Student: The target is the late competence development protein ComFB from Clostridium: MYNVINYMEIWVNEYMDVLLERSGGCKCDNCKRDIFTLSLNNLKPCYVATPIGNIMARLESTKQQFETDIIVEITKAINKINSNPNH

The starting nanobody is: EVQLLESGGGEVQPGGSLRLSCAASGFYLGFLSMSWYRQAPGKQREWVSTIKPLDITDYAESVKGRFTISRDNAKNTLYLQMSSLRAEDTAVYYCARRNYRGGSSPGNYSLVWGQGTLVTVKP

Predicted structure:
């Protein structure tokens, strides 16, 4: 198996915590899982092999594009899941 | 391999300043939550500060207004600017990466601590 990480999973998880705190939405494990899953299905994966030294500049240069997409999709997912929670 | 290497510690007079650095390798620290902890002799390791996505920062009450966490994503480096240092700030300072995968999954990849850098504030 190749040693590859999908950074979009890591980033969505990190931003979800911040955005849930701001929104006041449900923070239970089921809602978090549903928000995480829905967000990821609407975002492009960002697979990175290790070592990552030669791609760090590329990741930094695309930061604003990825950050905007992440915020939008998580916000949409929070709104959708909070309207119909699965708990 | 994921590594964190702290530097910048040393001896300083009360009221003095130091800037700690934590060089990360094996992962990209941008967009991630990164933290500083410290451990004074004979005490438990305590949380000092965290920087989160959107550069949201948070601090332990004992250091608010005196310490500033920051990072330089191009250098993949985390910083802690310490000022108005006091004797009670004497500790080994560690940077740390929070590891987890997938929301509320019980598994984490690994917790990574650096080796630490000693800060001594002379009385």
């Amino acid at each position: 198996m190749y040693n590859v990480i999908n950074y979009m999973e890591i980033w969505v998880n990190e931003y979800m915590d911040v955005l849930l705190e701001r929104s006041g939405g449900c923070k239970c494990d089921n809602c978090k899982r549903d928000i995480f899953t829905l967000s990821l299905n609407n975002l492009k994966p960002c697979y990175v092999a290790t070592p990552i030294g030669n791609i760090m500049a590329r990741l930094e240069s695309t930061k604003q594009q990825f950050e905007t997409d992440i915020i939008v999709e998580i916000t949409k997912a929070i709104n959708k899941i909070n309207s119909n929670p699965n708990h | 391999e994921v590594q964190l290497l702290e530097s910048g510690g040393g001896e300083v007079q009360p009221g003095g300043s130091l800037r700690l650095s934590c060089a990360a390798s094996g992962f990209y620290l941008g967009f991630l939550s990164m933290s500083w902890y410290r451990q004074a002799p004979g005490k438990q390791r305590e949380w000092v500060s965290t920087i989160k996505p959107l550069d949201i920062t948070d601090y332990a009450e004992s250091v608010k207004g005196r310490f500033t966490i920051s990072r330089d994503n191009a250098k993949n480096t985390l910083y802690l600017q310490m000022s108005s240092l006091r004797a009670e700030d004497t500790a080994v300072y560690y940077c740390a990466r929070r590891n987890y995968r997938g929301g509320s999954s019980p598994g984490n990849y690994s917790l990574v601590w650096g080796q630490g850098t000693l800060v001594t504030v002379k009385p």

How does it sit?

Tutor: Every structure and outcome here is predicted; no binder has been made or assayed. Numbering runs sequentially along each chain, not by an antibody scheme.

The nanobody lies against a mostly helical surface. In CDR1, Tyr28 hydrogen-bonds to target Tyr7 and Glu60, Phe31 rests on target Trp11, Tyr15 and Lys63, and Ser33 hydrogen-bonds to target Glu14. CDR2's Pro53 and Leu54 meet target Tyr15, while CDR3 reaches target Glu9 and Asn13. This design is the current lead.

Student: Is the L32P variant worse at binding than the current lead?

Tutor: No, they are predicted to be comparable. In CDR1, Leu32 rests against target Ile10, whereas proline only grazes target Glu14. Losing that small hydrophobic contact seems to cost little, and the lead stays.

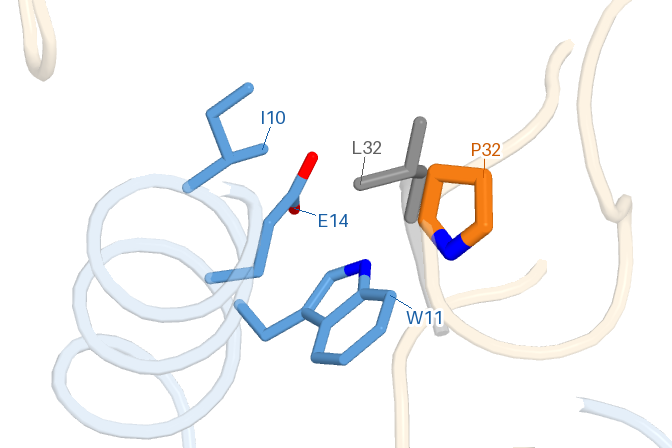
L32P beside target Ile10, Trp11 and Glu14, with the old side chain gray, the new one orange and target residues blue. Here and below, any dashes link polar atoms that lie close in one sampled model; a bond that most other predictions lack is treated as absent in the text.

Student: Following G103Y, how does the binder compare?

Tutor: It is expected to bind comparably. Gly103 in CDR3 has no steady contact, and tyrosine reaches target Glu9. The extra surface apparently adds little, so glycine stays.

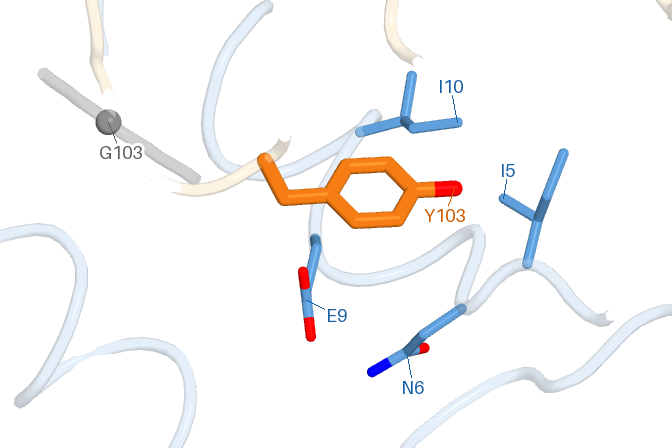
G103Y near target Ile5, Asn6, Glu9 and Ile10, with the old binder laid onto the new pose.

Student: Would L32R be preferred for engaging the target?

Tutor: Yes, it is predicted to bind better. Arginine keeps leucine's contact with target Ile10 and adds a salt bridge to target Glu14. Its long stem and positive tip probably suit a hydrophobic spot beside an acid. Binder Lys52 also gains a salt bridge to target Asp17. This variant becomes the current lead.

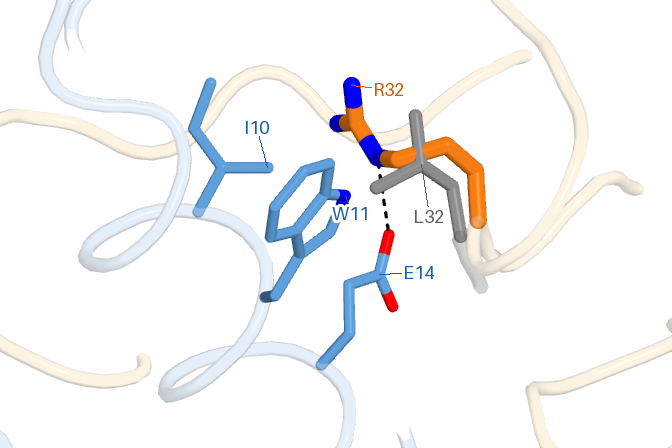
L32R with target Ile10, Trp11 and Glu14.

Student: What is the expected outcome of adding F31L?

Tutor: Probably improved binding. Both side chains touch target Trp11, Tyr15, Lys63 and Glu67, so their own contacts don't explain it. However, binder Tyr28 gains contacts with target Tyr7 and Trp11, including a backbone hydrogen bond to Tyr7. The smaller leucine may let CDR1 settle more closely. The current lead now carries F31L/L32R.

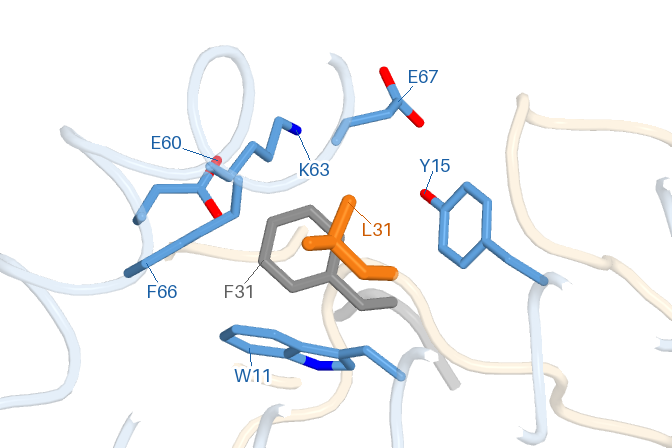
F31L among target Trp11, Tyr15, Lys63 and Glu67.

Student: Is the reversion R32L worse than that lead?

Tutor: Yes, far worse in the predictions. Leucine only brushes target Ile10, Trp11 and Glu14, and cannot form arginine's salt bridge. The bridge from binder Lys52 to target Asp17 goes too, suggesting that Arg32 supports a wider charged network. Arginine stays.

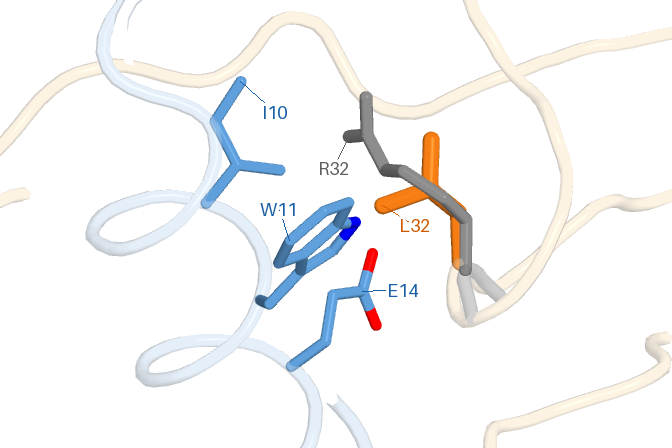
R32L with target Ile10, Trp11 and Glu14.

Student: How does the binder fare after Y28I?

Tutor: Its modelled binding is worse. Isoleucine lies against target Met56, Leu59 and Glu60, but lacks tyrosine's hydrogen bond to Glu60 and its contacts with target Tyr7 and Trp11. It seems too short to span both patches.

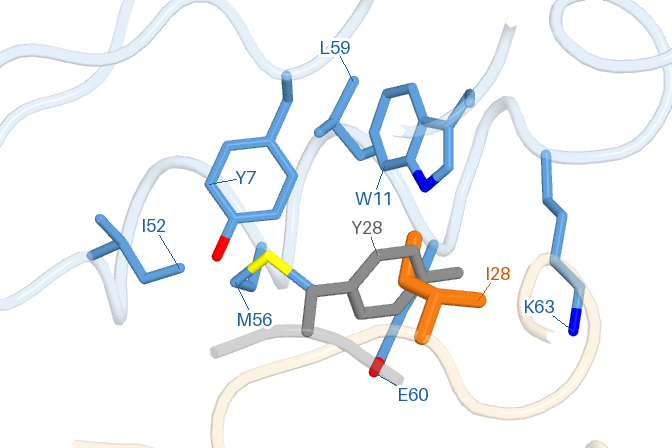
Y28I among target Tyr7, Trp11, Met56, Leu59 and Glu60.

Student: Would R98H be preferred over the current lead?

Tutor: No, the lead is predicted to bind better. Arg98 in CDR3 forms salt bridges with target Glu14 and Asp17, while the shorter, mostly neutral histidine scarcely reaches Glu14. Binder Arg32 and Lys52 lose their bridges as well, and new contacts elsewhere apparently don't compensate.

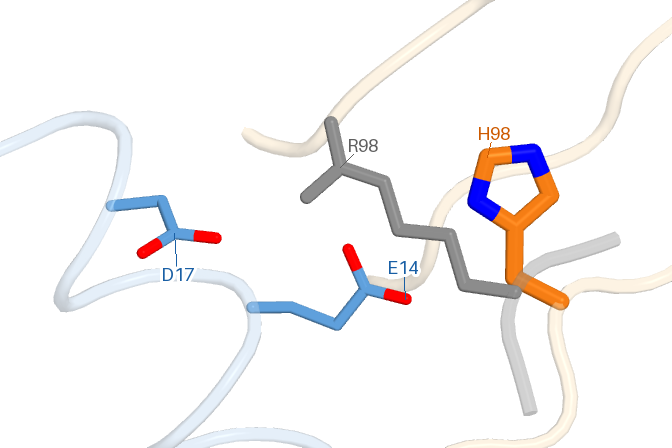
R98H beside target Glu14 and Asp17.

Student: What should we expect from P53V?

Tutor: Probably diminished binding, by the predictions. Pro53 in CDR2 sits against target Glu14, Tyr15 and Val18, and valine loses Val18. Binder Tyr28 also comes away from target Tyr7 and Trp11, so proline's rigid ring may help seat more than its own loop.

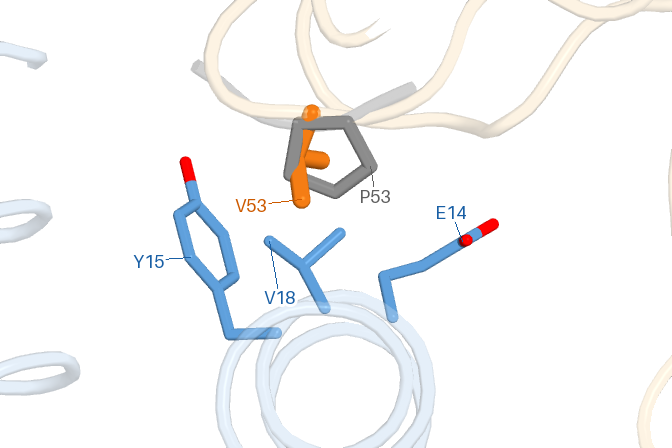
P53V with target Glu14, Tyr15 and Val18.

Student: Is P53K worse at binding than the lead?

Tutor: Yes, it is computed to be far worse. Lysine adds a hydrogen bond to target Tyr15, but gives up target Val18 and the same binder Tyr28 contacts. Even beside target Glu14, a positive charge seems no substitute for proline's shape.

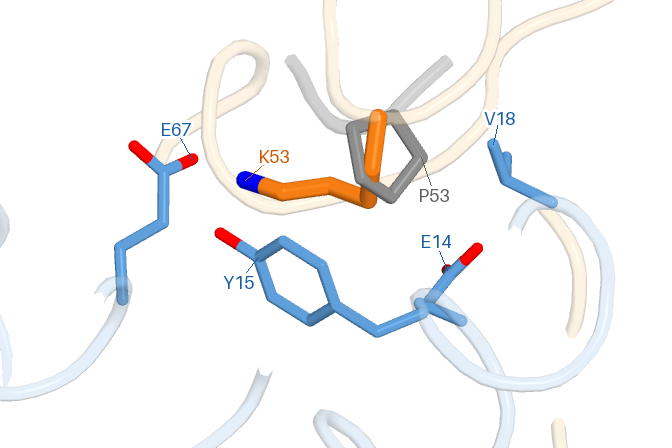
P53K with target Glu14, Tyr15, Val18 and Glu67.

Student: And how does P53T compare with the lead?

Tutor: Its predicted binding is far worse. Threonine keeps target Glu14 and Tyr15 but shows the same losses as valine. The contacts don't explain the larger drop, though a polar group may be costly to bury here. Proline stays.

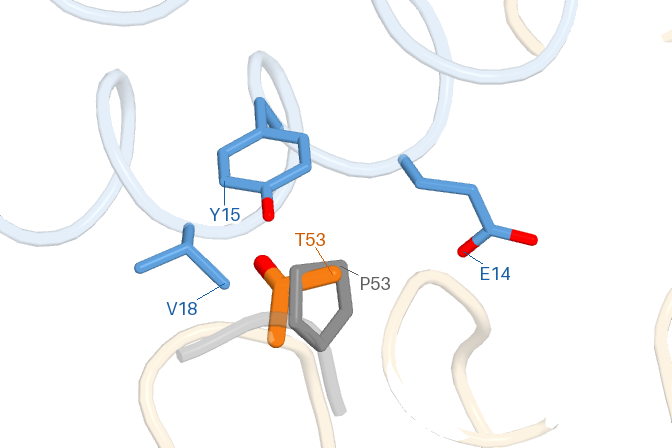
P53T with target Glu14, Tyr15 and Val18.

Student: Would the F27L mutation be preferred?

Tutor: No, neither version is predicted to bind better. At this CDR1 position, both residues only skim target Tyr7, Ile52 and Met56, which may explain the tolerance. Binder Arg32 loses its salt bridge, while binder Gly30 gains a backbone hydrogen bond to target Trp11, perhaps offsetting that. The lead is unchanged.

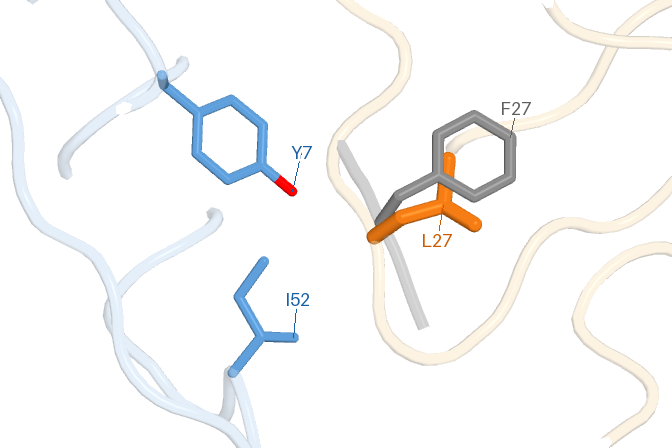
F27L near target Tyr7 and Ile52.

Student: What is the expected binding outcome of L31D?

Tutor: Binding is expected to weaken. Aspartate hydrogen-bonds to target Trp11 and still touches target Lys63, but loses leucine's contacts with target Tyr15 and Glu67. Binder Tyr28 also loses target Tyr7 and Trp11. A small acid probably fits poorly against these aromatic rings.

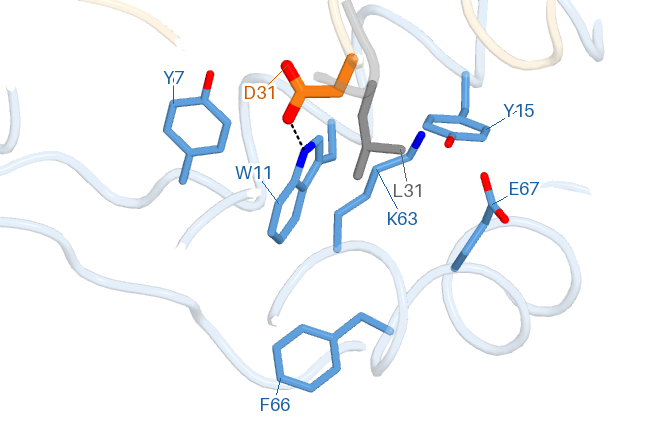
L31D among target Trp11, Tyr15, Lys63 and Glu67.

Student: Is G107Q worse than the current lead?

Tutor: No, their modelled binding is comparable. Gly107 in CDR3 makes a backbone hydrogen bond to target Asn13. Glutamine also bonds to Asn13 and reaches target Met16 and Lys32. Those additions bring no evident benefit, so the mutation isn't kept.

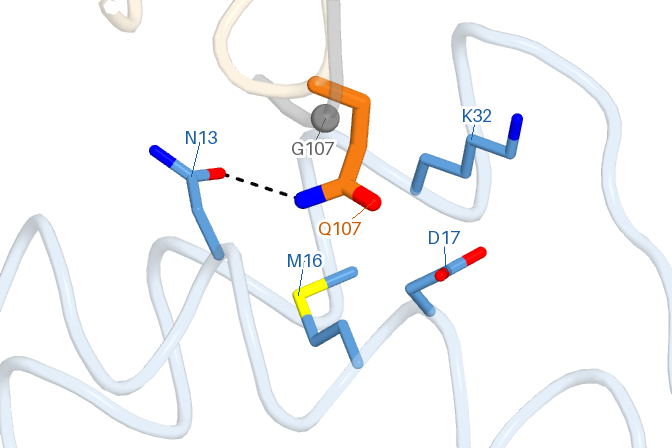
G107Q near target Asn13, Met16, Asp17 and Lys32.

Student: Following R98G, how does binding compare?

Tutor: It is predicted to be far worse. Glycine removes the side chain that pairs with target Glu14 and Asp17, and may loosen CDR3. The variant cannot be placed reliably on the target, so its contacts are unknown.

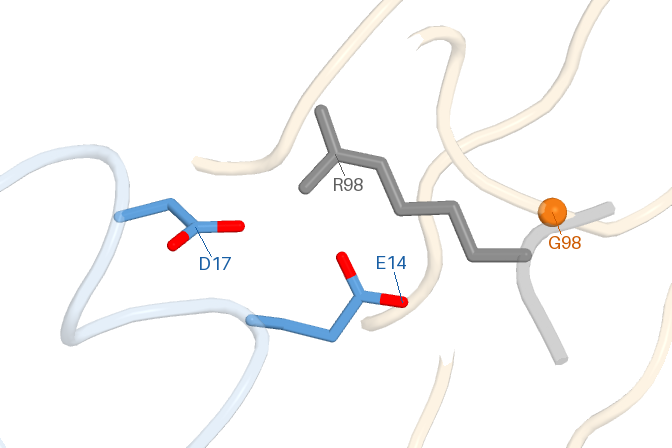
R98G with target Glu14 and Asp17.

Student: Would R32Y be preferred over the lead?

Tutor: No, the lead is expected to bind far better. This variant has no trustworthy binding arrangement to inspect. Presumably a bulky neutral ring cannot replace an arginine that both lies along target Ile10 and pairs with target Glu14.

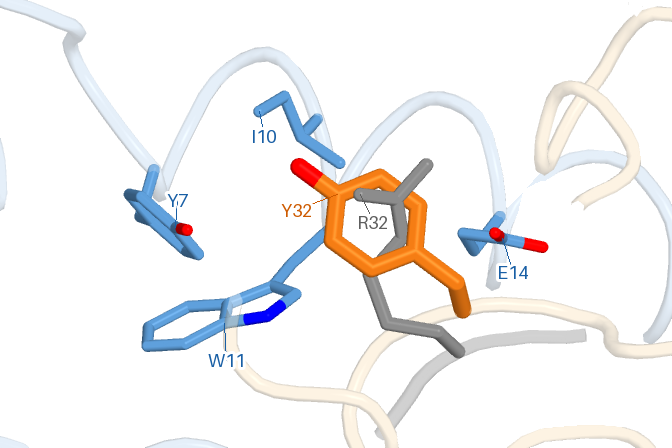
R32Y laid onto the earlier design's pose, near target Tyr7, Ile10, Trp11 and Glu14.

Student: What is the prediction for Y28F?

Tutor: Probably diminished binding. Without the hydroxyl, the hydrogen bond to target Glu60 is gone, and the ring leaves target Tyr7 and Trp11 to lie on target Ile52, Met56 and Leu59. Binder Arg98 also loses its bridge to target Glu14. The hydroxyl may hold the ring in position.

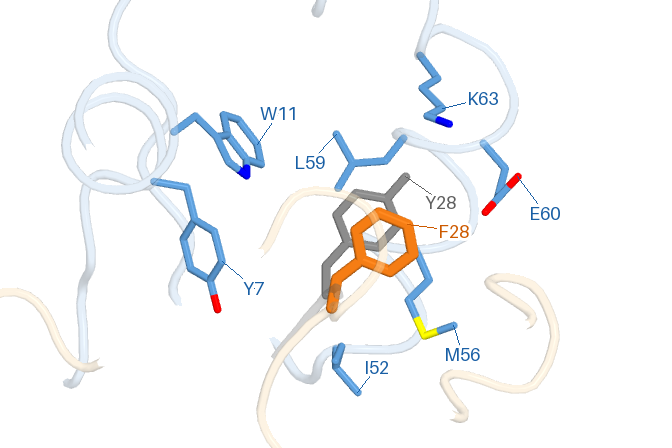
Y28F among target Tyr7, Trp11, Ile52, Met56, Leu59 and Glu60.

Student: Is Y28S worse at binding than the lead?

Tutor: Yes, far worse, as modelled. Serine still hydrogen-bonds to target Glu60, but loses tyrosine's contacts with target Tyr7, Trp11 and Leu59. Together with the isoleucine and phenylalanine variants, this suggests the position needs both ring and hydroxyl.

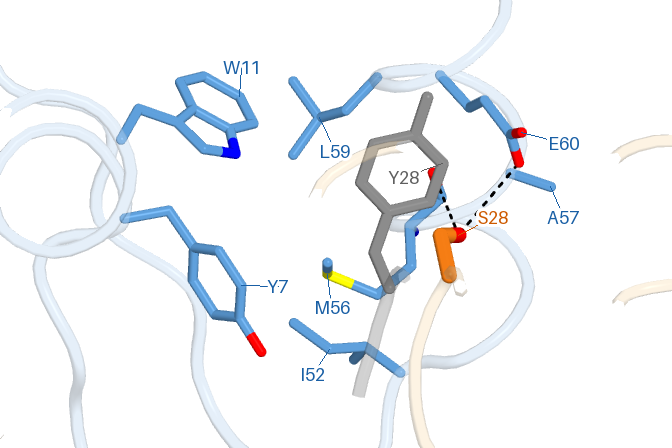
Y28S among target Tyr7, Trp11, Leu59 and Glu60.

Student: Which design comes out best overall?

Tutor: F31L/L32R, which has a confidently modelled interface and is predicted to bind far better than the start: EVQLLESGGGEVQPGGSLRLSCAASGFYLGLRSMSWYRQAPGKQREWVSTIKPLDITDYAESVKGRFTISRDNAKNTLYLQMSSLRAEDTAVYYCARRNYRGGSSPGNYSLVWGQGTLVTVKP

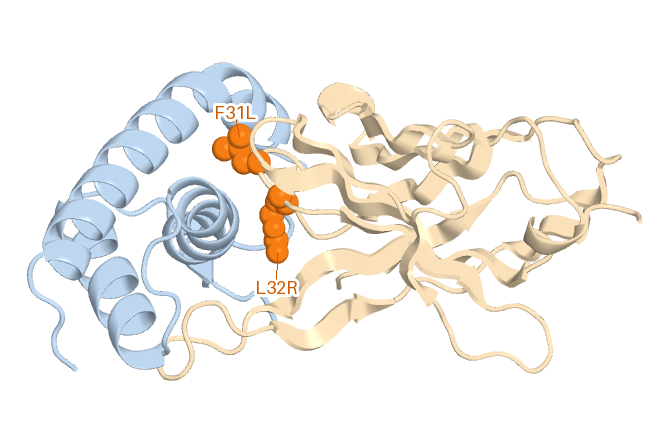
The final complex, with the target pale blue, the binder pale orange and the F31L/L32R side chains as orange spheres.

Student: So what does this target want from a binder?

Tutor: The predictions favor long, positive side chains facing target Glu14 and Asp17. Binder Arg32 and Arg98 carry that role, joined by Lys52 and by hydrogen bonds from Ser33 and Tyr100, though no variant probes those three directly.

They also favor a close fit beside the charges: leucine at binder position 31 against target Trp11 and Tyr15, proline at 53 against target Tyr15 and Val18, and tyrosine at 28 linking target Tyr7 and Trp11 to Glu60.

They argue against replacing either arginine with a neutral residue, putting an acid at 31, exchanging Pro53, or keeping only the ring or the hydroxyl of Tyr28. Larger side chains at binder positions 103 and 107 add contacts without improving predicted binding, so matching charge and shape at the center appears to matter more than widening the interface.